Interviewer: This site mixes greasy side chains with arginines and loop backbone that need polar partners. How can a small protein satisfy both? The target is a GCN5-related N-acetyltransferase from Exiguobacterium, and the design is a 64-residue minibinder.

Target sequence: MEIRIIQAPEVISLRHEVLRPNQPIEMCTYPDDQREGTFHLGGIKDGHIVAVGTFIQRSHETYPELTYQLRGMATSPAVRGEGYGKALLEEARNRLKAQGADGWWCNARLVAVPFYERLGLTVASESFEIEGIGPHHIMVDRF

Starting binder: VPYDQVDADGDYTPEEAYALFLALFRKGWTREEVRELYRQNRGFFARVSDDELEEMLRRLEALQ

The predicted pose of the binder on its target:
Amino acid sequence: MEIRIIQAPEVISLRHEVLRPNQPIEMCTYPDDQREGTFHLGGIKDGHIVAVGTFIQRSHETYPELTYQLRGMATSPAVRGEGYGKALLEEARNRLKAQGADGWWCNARLVAVPFYERLGLTVASESFEIEGIGPHHIMVDRF
Amino acid sequence: VPYDQVDADGDYTPEEAYALFLALFRKGWTREEVRELYRQNRGFFARVSDDELEEMLRRLEALQ
């Protein structure tokens, strides 16, 4: 299973297909995709990108020691459950630890919490509502 | 911003979904709130049909 650094344009297709299928593809470009310190990981199967995740260098307001935010995590339905998302997040953890980062954070949908807990992230907030998307928790991975 | 939350690599078995919905009911969630969660997160519940959801909700309400 291959995980590698990919470029910002390479994340757009899966973000569109998985996260925003009913919106114009232009809505799948995030302002911070080009932010200094940001990197993108891709899972590769048979020469194709089948998983993506973006790590934005941005400190959490409440947890300023957590200097990276995960956004745009998407896995192709064709490989869902094959471990590409797990491998992508493990690679990110290893890279961030090696550069001295103390951890990362994300806004996780309530339903995603058990899957991230199995990967070692912990819930750091009470539930909060994101309009039109539903209940979320801040989840953190501290090294 | 709010729409671009992380997705997870996995989905619930029917048994796992039932356990989640039971926990939510015990926290005071209504039947309609659970239906909306299911509808907003169909990928996570790909192994739970609409009919199975309704049966789960009937079972959970009978425990009240």

Designer: It has to cover nonpolar surface without stranding polar groups. All structures and binding effects here are computed predictions, not measurements. Each step is compared with the working design, the best one so far.

Interviewer: What does E33->R do in helix 2?

Designer: It is predicted to be beneficial and is kept. E33 has no stable partner, whereas arginine forms a salt bridge with target E129, so complementary charge probably helps. Binder D4 also gains a salt bridge with target R20.

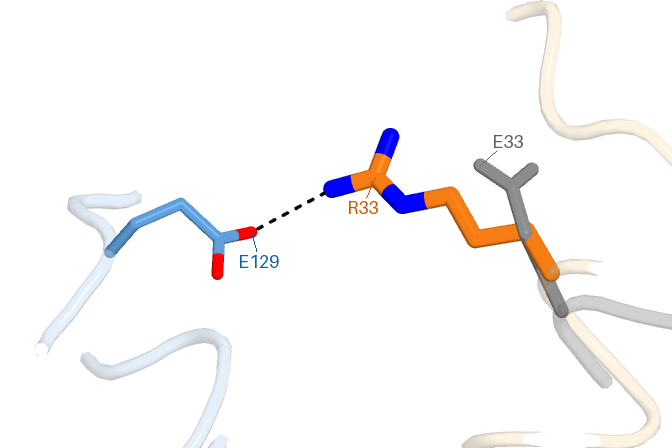
E33->R beside target E129, with the old side chain gray, the new one orange and the target blue. In every panel, a dashed line is a polar contact in that particular model; a bond that most other predictions lack is treated as absent in the text.

Interviewer: And D7->A in the opening loop, with A23->S in helix 1 and R58->D in helix 3?

Designer: The set ranks better and carries forward. In the working design D7 makes no lasting contact, while A7 forms a backbone-to-backbone hydrogen bond with target M73. Neither helix position engages the target before or after, but the credit cannot be divided.

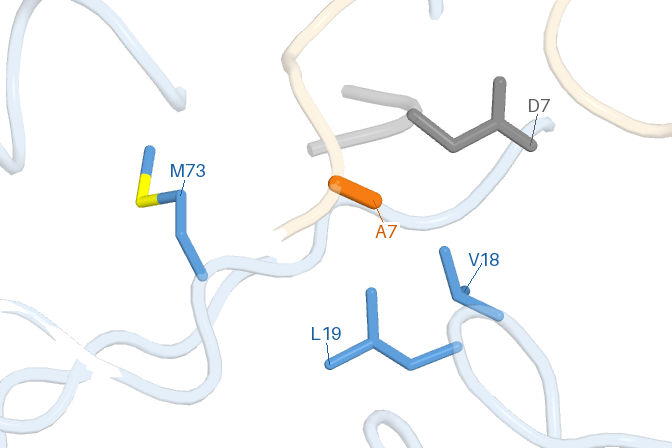
D7->A with target V18, L19 and M73.

Interviewer: What about Y3->I, N41->Y and F44->Y?

Designer: A large predicted loss, with no reliable placement of the binder. Y3 only grazes the target, but in helix 2, N41 hydrogen-bonds to target R109 and F44 rests on target V111, A112 and F115. Extra bulk or a hydroxyl may fit poorly there.

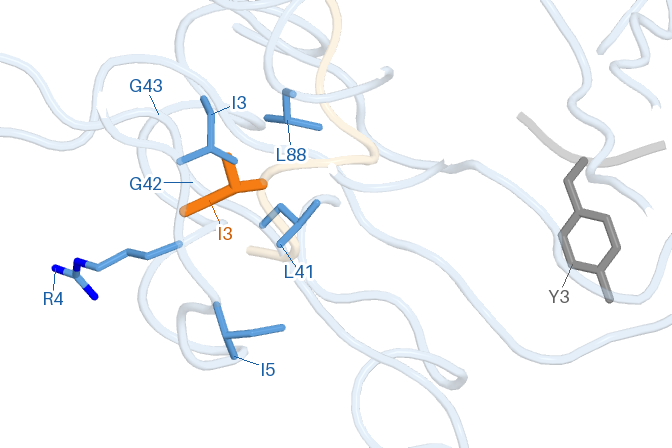
Y3->I overlaid on the earlier pose, with target I3, R4, I5 and L41.

Interviewer: How about D4->E with F44->Q?

Designer: The pair ranks far worse, and its pose is uncertain. Binder D4 forms salt bridges with target R20 and R71. Glutamate keeps the charge but lengthens its reach, while glutamine removes the ring at 44. Either could matter.

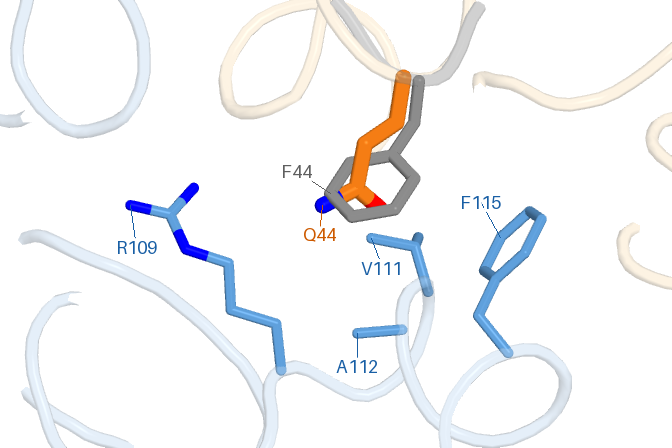
F44->Q overlaid on the earlier pose, with target R109, V111, A112 and F115.

Interviewer: And Y12->W in the opening loop?

Designer: In this design the predicted effect is strongly negative. Y12 lies against target V111 and F115 and hydrogen-bonds to the V111 backbone. The larger ring may not suit the loop as it stands, though there is no dependable pose to check.

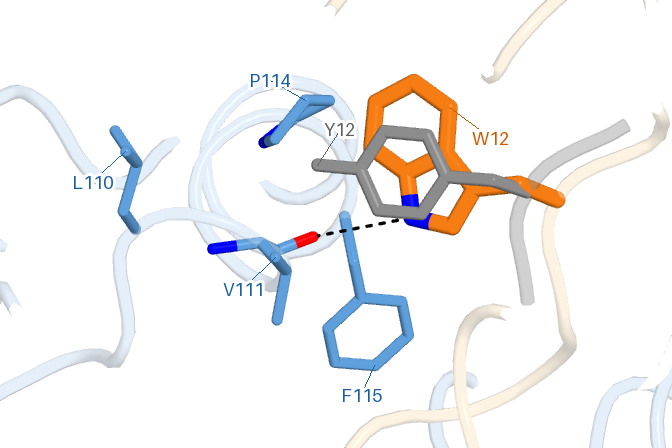
Y12->W with target L110, V111, P114 and F115.

Interviewer: What does L24->P do in helix 1?

Designer: It is far inferior by the score. Both residues only brush target L110, so that contact explains little. Proline lacks the backbone NH that a helix uses and may distort the fold. Elsewhere, binder D11 loses its salt bridge with target R80.

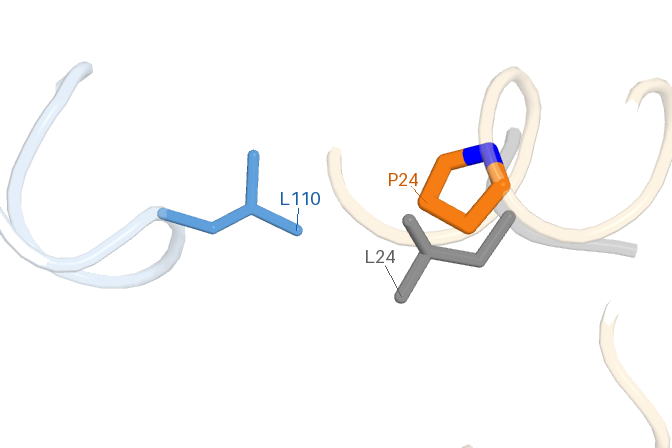
L24->P beside target L110.

Interviewer: What of Y12->H with L37->I?

Designer: They are predicted to be strongly deleterious, leaving the placement unresolved. Both original residues cover target V111, and L37, in helix 2, also meets target P135. A smaller polar ring and a beta-branched side chain may cover that surface less well.

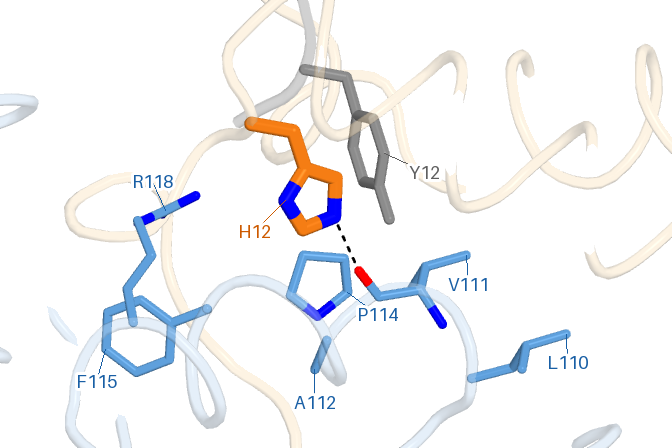
Y12->H with target V111, P114 and F115.

Interviewer: And F44->Q alone?

Designer: It ranks far worse, with no trustworthy pose, so this mutation is damaging even without D4->E. A polar amide is presumably a poor substitute for a phenyl ring against target V111, A112 and F115.

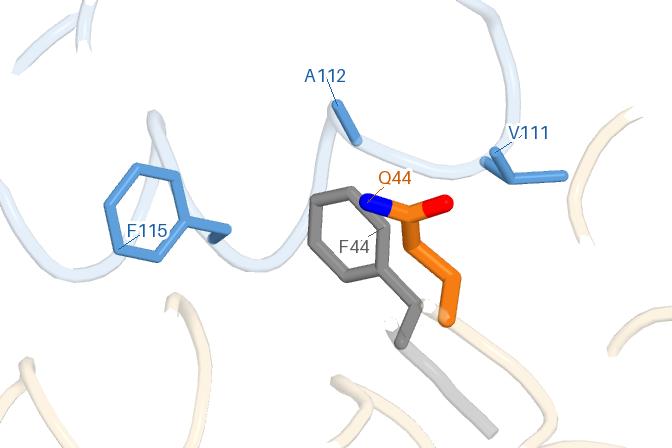
F44->Q with target V111, A112 and F115.

Interviewer: What happens with D11->F and Y12->F?

Designer: A predicted loss. Binder position 11 trades its salt bridge with target R80 for packing against P77 and R80. F12 still touches target V111 but loses the hydrogen bond to its backbone and the contact with F115. The new packing apparently does not repay those losses.

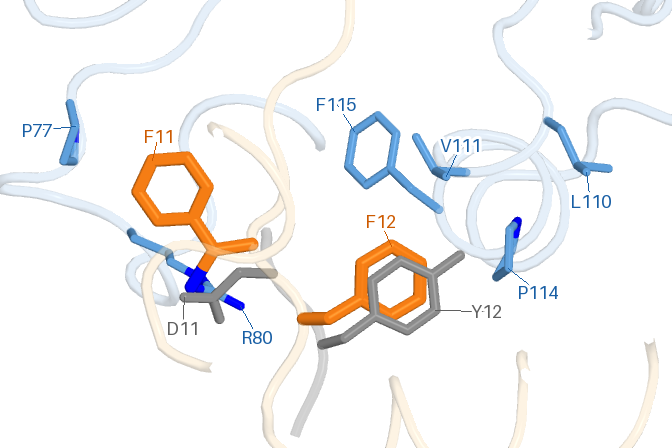
D11->F and Y12->F with target P77, R80, V111 and F115.

Interviewer: And Y3->H, Q5->R, D11->E and Y12->L together?

Designer: The predicted effect is strongly negative, and no clear pose emerges. Binder Q5 lies against target R71 and hydrogen-bonds to the G72 backbone, so arginine there might be repelled. Leucine also removes the ring at 12, but the causes cannot be separated.

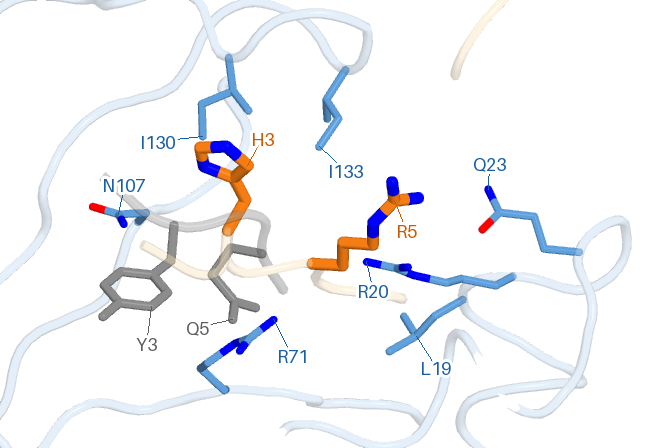
Q5->R and Y3->H with target R20, R71, N107 and I130.

Interviewer: What about F45->Y, just after helix 2?

Designer: It ranks far worse and cannot be placed reliably. F45 sits against target V111. Tyrosine adds only a hydroxyl, which may be crowded or lack a partner there or within the binder.

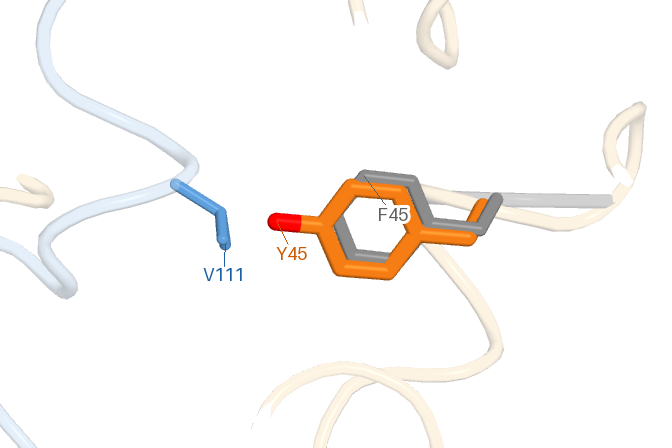
F45->Y overlaid on the earlier pose, with target V111.

Interviewer: And D11->G with E15->D?

Designer: A predicted gain, and both are kept. The pose shifts: G11 hydrogen-bonds to target R80 through its backbone, and binder E16 takes over the salt bridge. Binder D9 gains a hydrogen bond to target T75, while binder R33 loses its bridge to target E129. Position 15, in helix 1, has no steady partner either way. Glycine's flexibility may permit the shift, but its effect is not isolated.

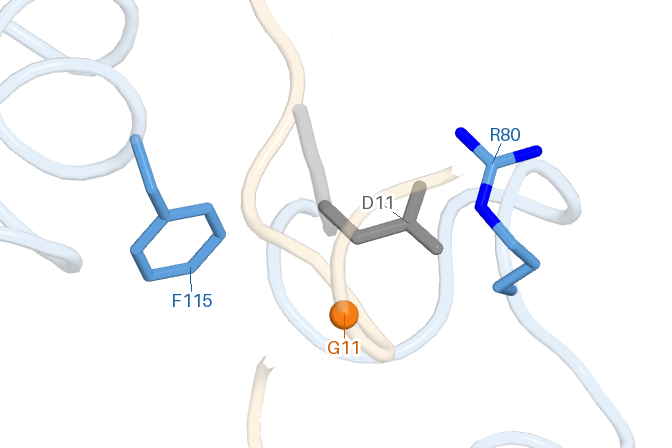
D11->G with target R80 and F115.

Interviewer: What do D4->A, G11->H, Y12->W and A46->V do?

Designer: Together they are superior by the score and become the working design. H11 keeps the backbone bond to target R80, hydrogen-bonds to the T75 backbone, and packs against V18, P77 and R80. W12 retains the contacts with target V111 and adds P114. V46 reaches target P77, while A4 gives up a backbone bond to target R118. Tryptophan alone ranks far worse in the earlier design, so its fit probably depends on the shifted pose or its new neighbors.

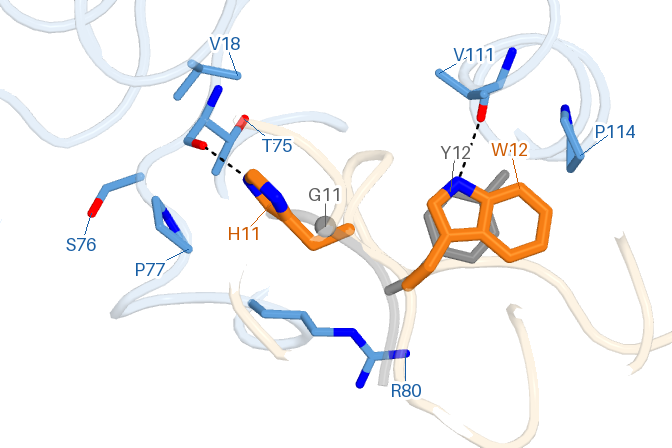
G11->H and Y12->W with target V18, T75, P77, R80, V111 and P114.

Interviewer: How about T13->D, E16->H, F44->W and R47->I?

Designer: A large predicted loss, without a credible pose. The set removes the acid paired with target R80 and replaces binder R47, which hydrogen-bonds to the target P77 backbone. F44 now nestles among target V18, L19, R109 and V111, where tryptophan may be too large.

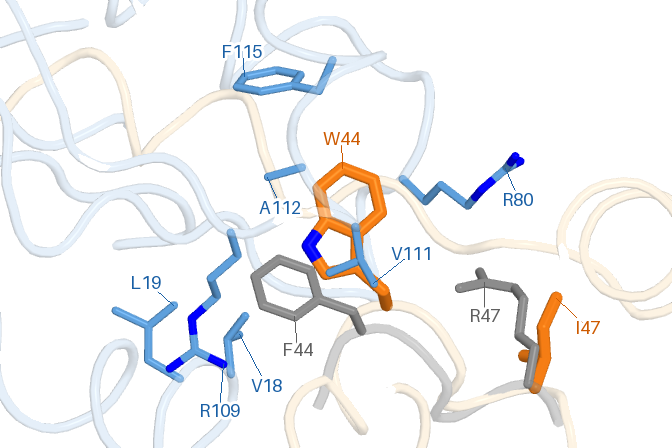
F44->W and R47->I overlaid on the earlier pose, with target V18, L19, R80, R109 and V111.

Interviewer: And V6->E, A7->P and G10->S?

Designer: They rank far worse. E6 replaces valine's packing against target P114 and R118 with a salt bridge to R118, P7 meets target P114, and S10 only skims the surface. These contacts do not explain the drop; proline and the loss of glycine may strain the loop.

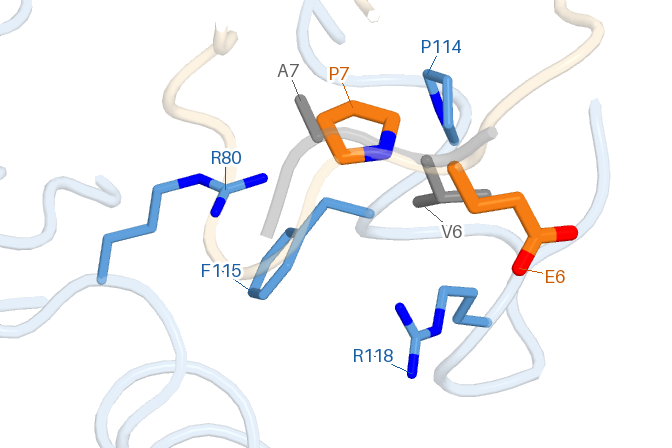
V6->E and A7->P with target R80, P114, F115 and R118.

Interviewer: What does N41->K do?

Designer: It is predicted to be strongly deleterious, with the pose in doubt. N41 hydrogen-bonds to target R109 and touches V111. Lysine brings length and positive charge beside that arginine, where a compact neutral amide seems to fit better.

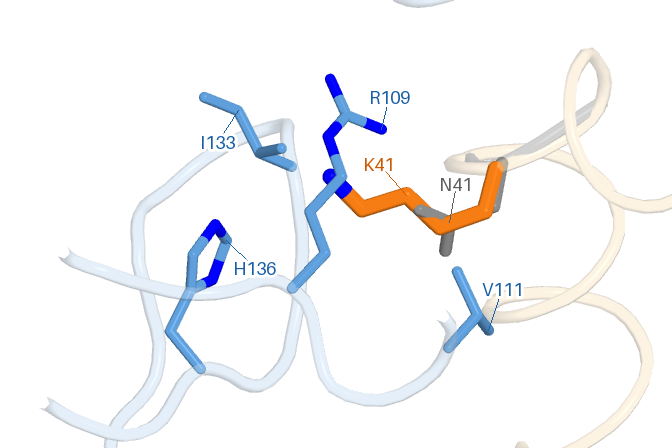
N41->K overlaid on the earlier pose, with target R109, V111, I133 and H136.

Interviewer: And A7->L with R33->E?

Designer: The pair is far inferior by the score and has no settled placement. A7 only grazes target R80 and F115, and R33 scarcely reaches target E129. Leucine might crowd the loop, or glutamate might repel E129, but such light contacts leave the cause open.

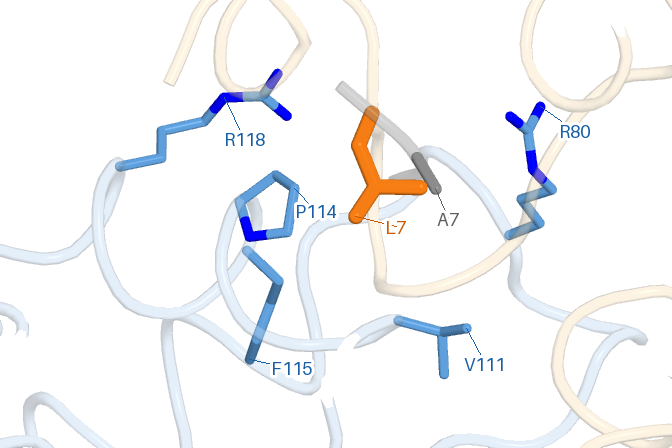
A7->L with target R80, P114, F115 and R118.

Interviewer: What about D9->N, E16->I, F45->H and R47->W?

Designer: The predicted effect is strongly negative, again without a reliable pose. Binder D9 hydrogen-bonds to the backbone of target G81 and G85, where a carboxylate probably suits the NH groups. The set removes that charge and the acid facing target R80, and alters the residues meeting target V111 and P77. Any of these could contribute.

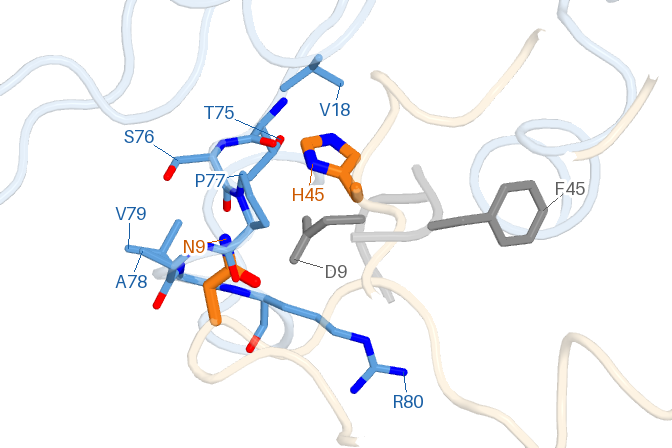
D9->N and F45->H overlaid on the earlier pose, with target V18, T75, P77 and R80.

Interviewer: Which design comes out best?

Designer: The one formed by the step containing G11->H, which ranks far better than the start and has a confidently predicted interface. Overall it carries D4->A, D7->A, D11->H, Y12->W, E15->D, A23->S, E33->R, A46->V and R58->D.

Final binder: VPYAQVAADGHWTPDEAYALFLSLFRKGWTRERVRELYRQNRGFFVRVSDDELEEMLDRLEALQ

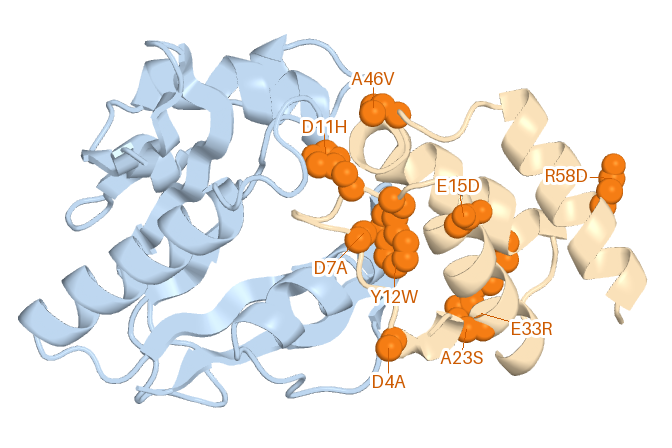
The final complex, with the target pale blue, the binder pale orange and side chains that differ from the start as orange spheres.

Interviewer: So what does this target want from a binder?

Designer: The predictions favor a nonpolar cover over target V111, supplied by binder W12, L37, F44 and F45, with a compact amide at 41 for target R109. Single mutations give the clearest support for asparagine at 41 and phenylalanine at 44 and 45. Around target T75 to G85, they favor binder D9 for backbone hydrogen bonds, H11 for both packing and hydrogen bonding, and E16 opposite target R80, though that evidence comes from grouped mutations.

They disfavor added polarity at 44 or 45, lysine at 41 and proline at 24 in helix 1. Position 12 appears to suit an aromatic ring that can donate a hydrogen bond, with the choice between tyrosine and tryptophan depending on the pose and the residues around it.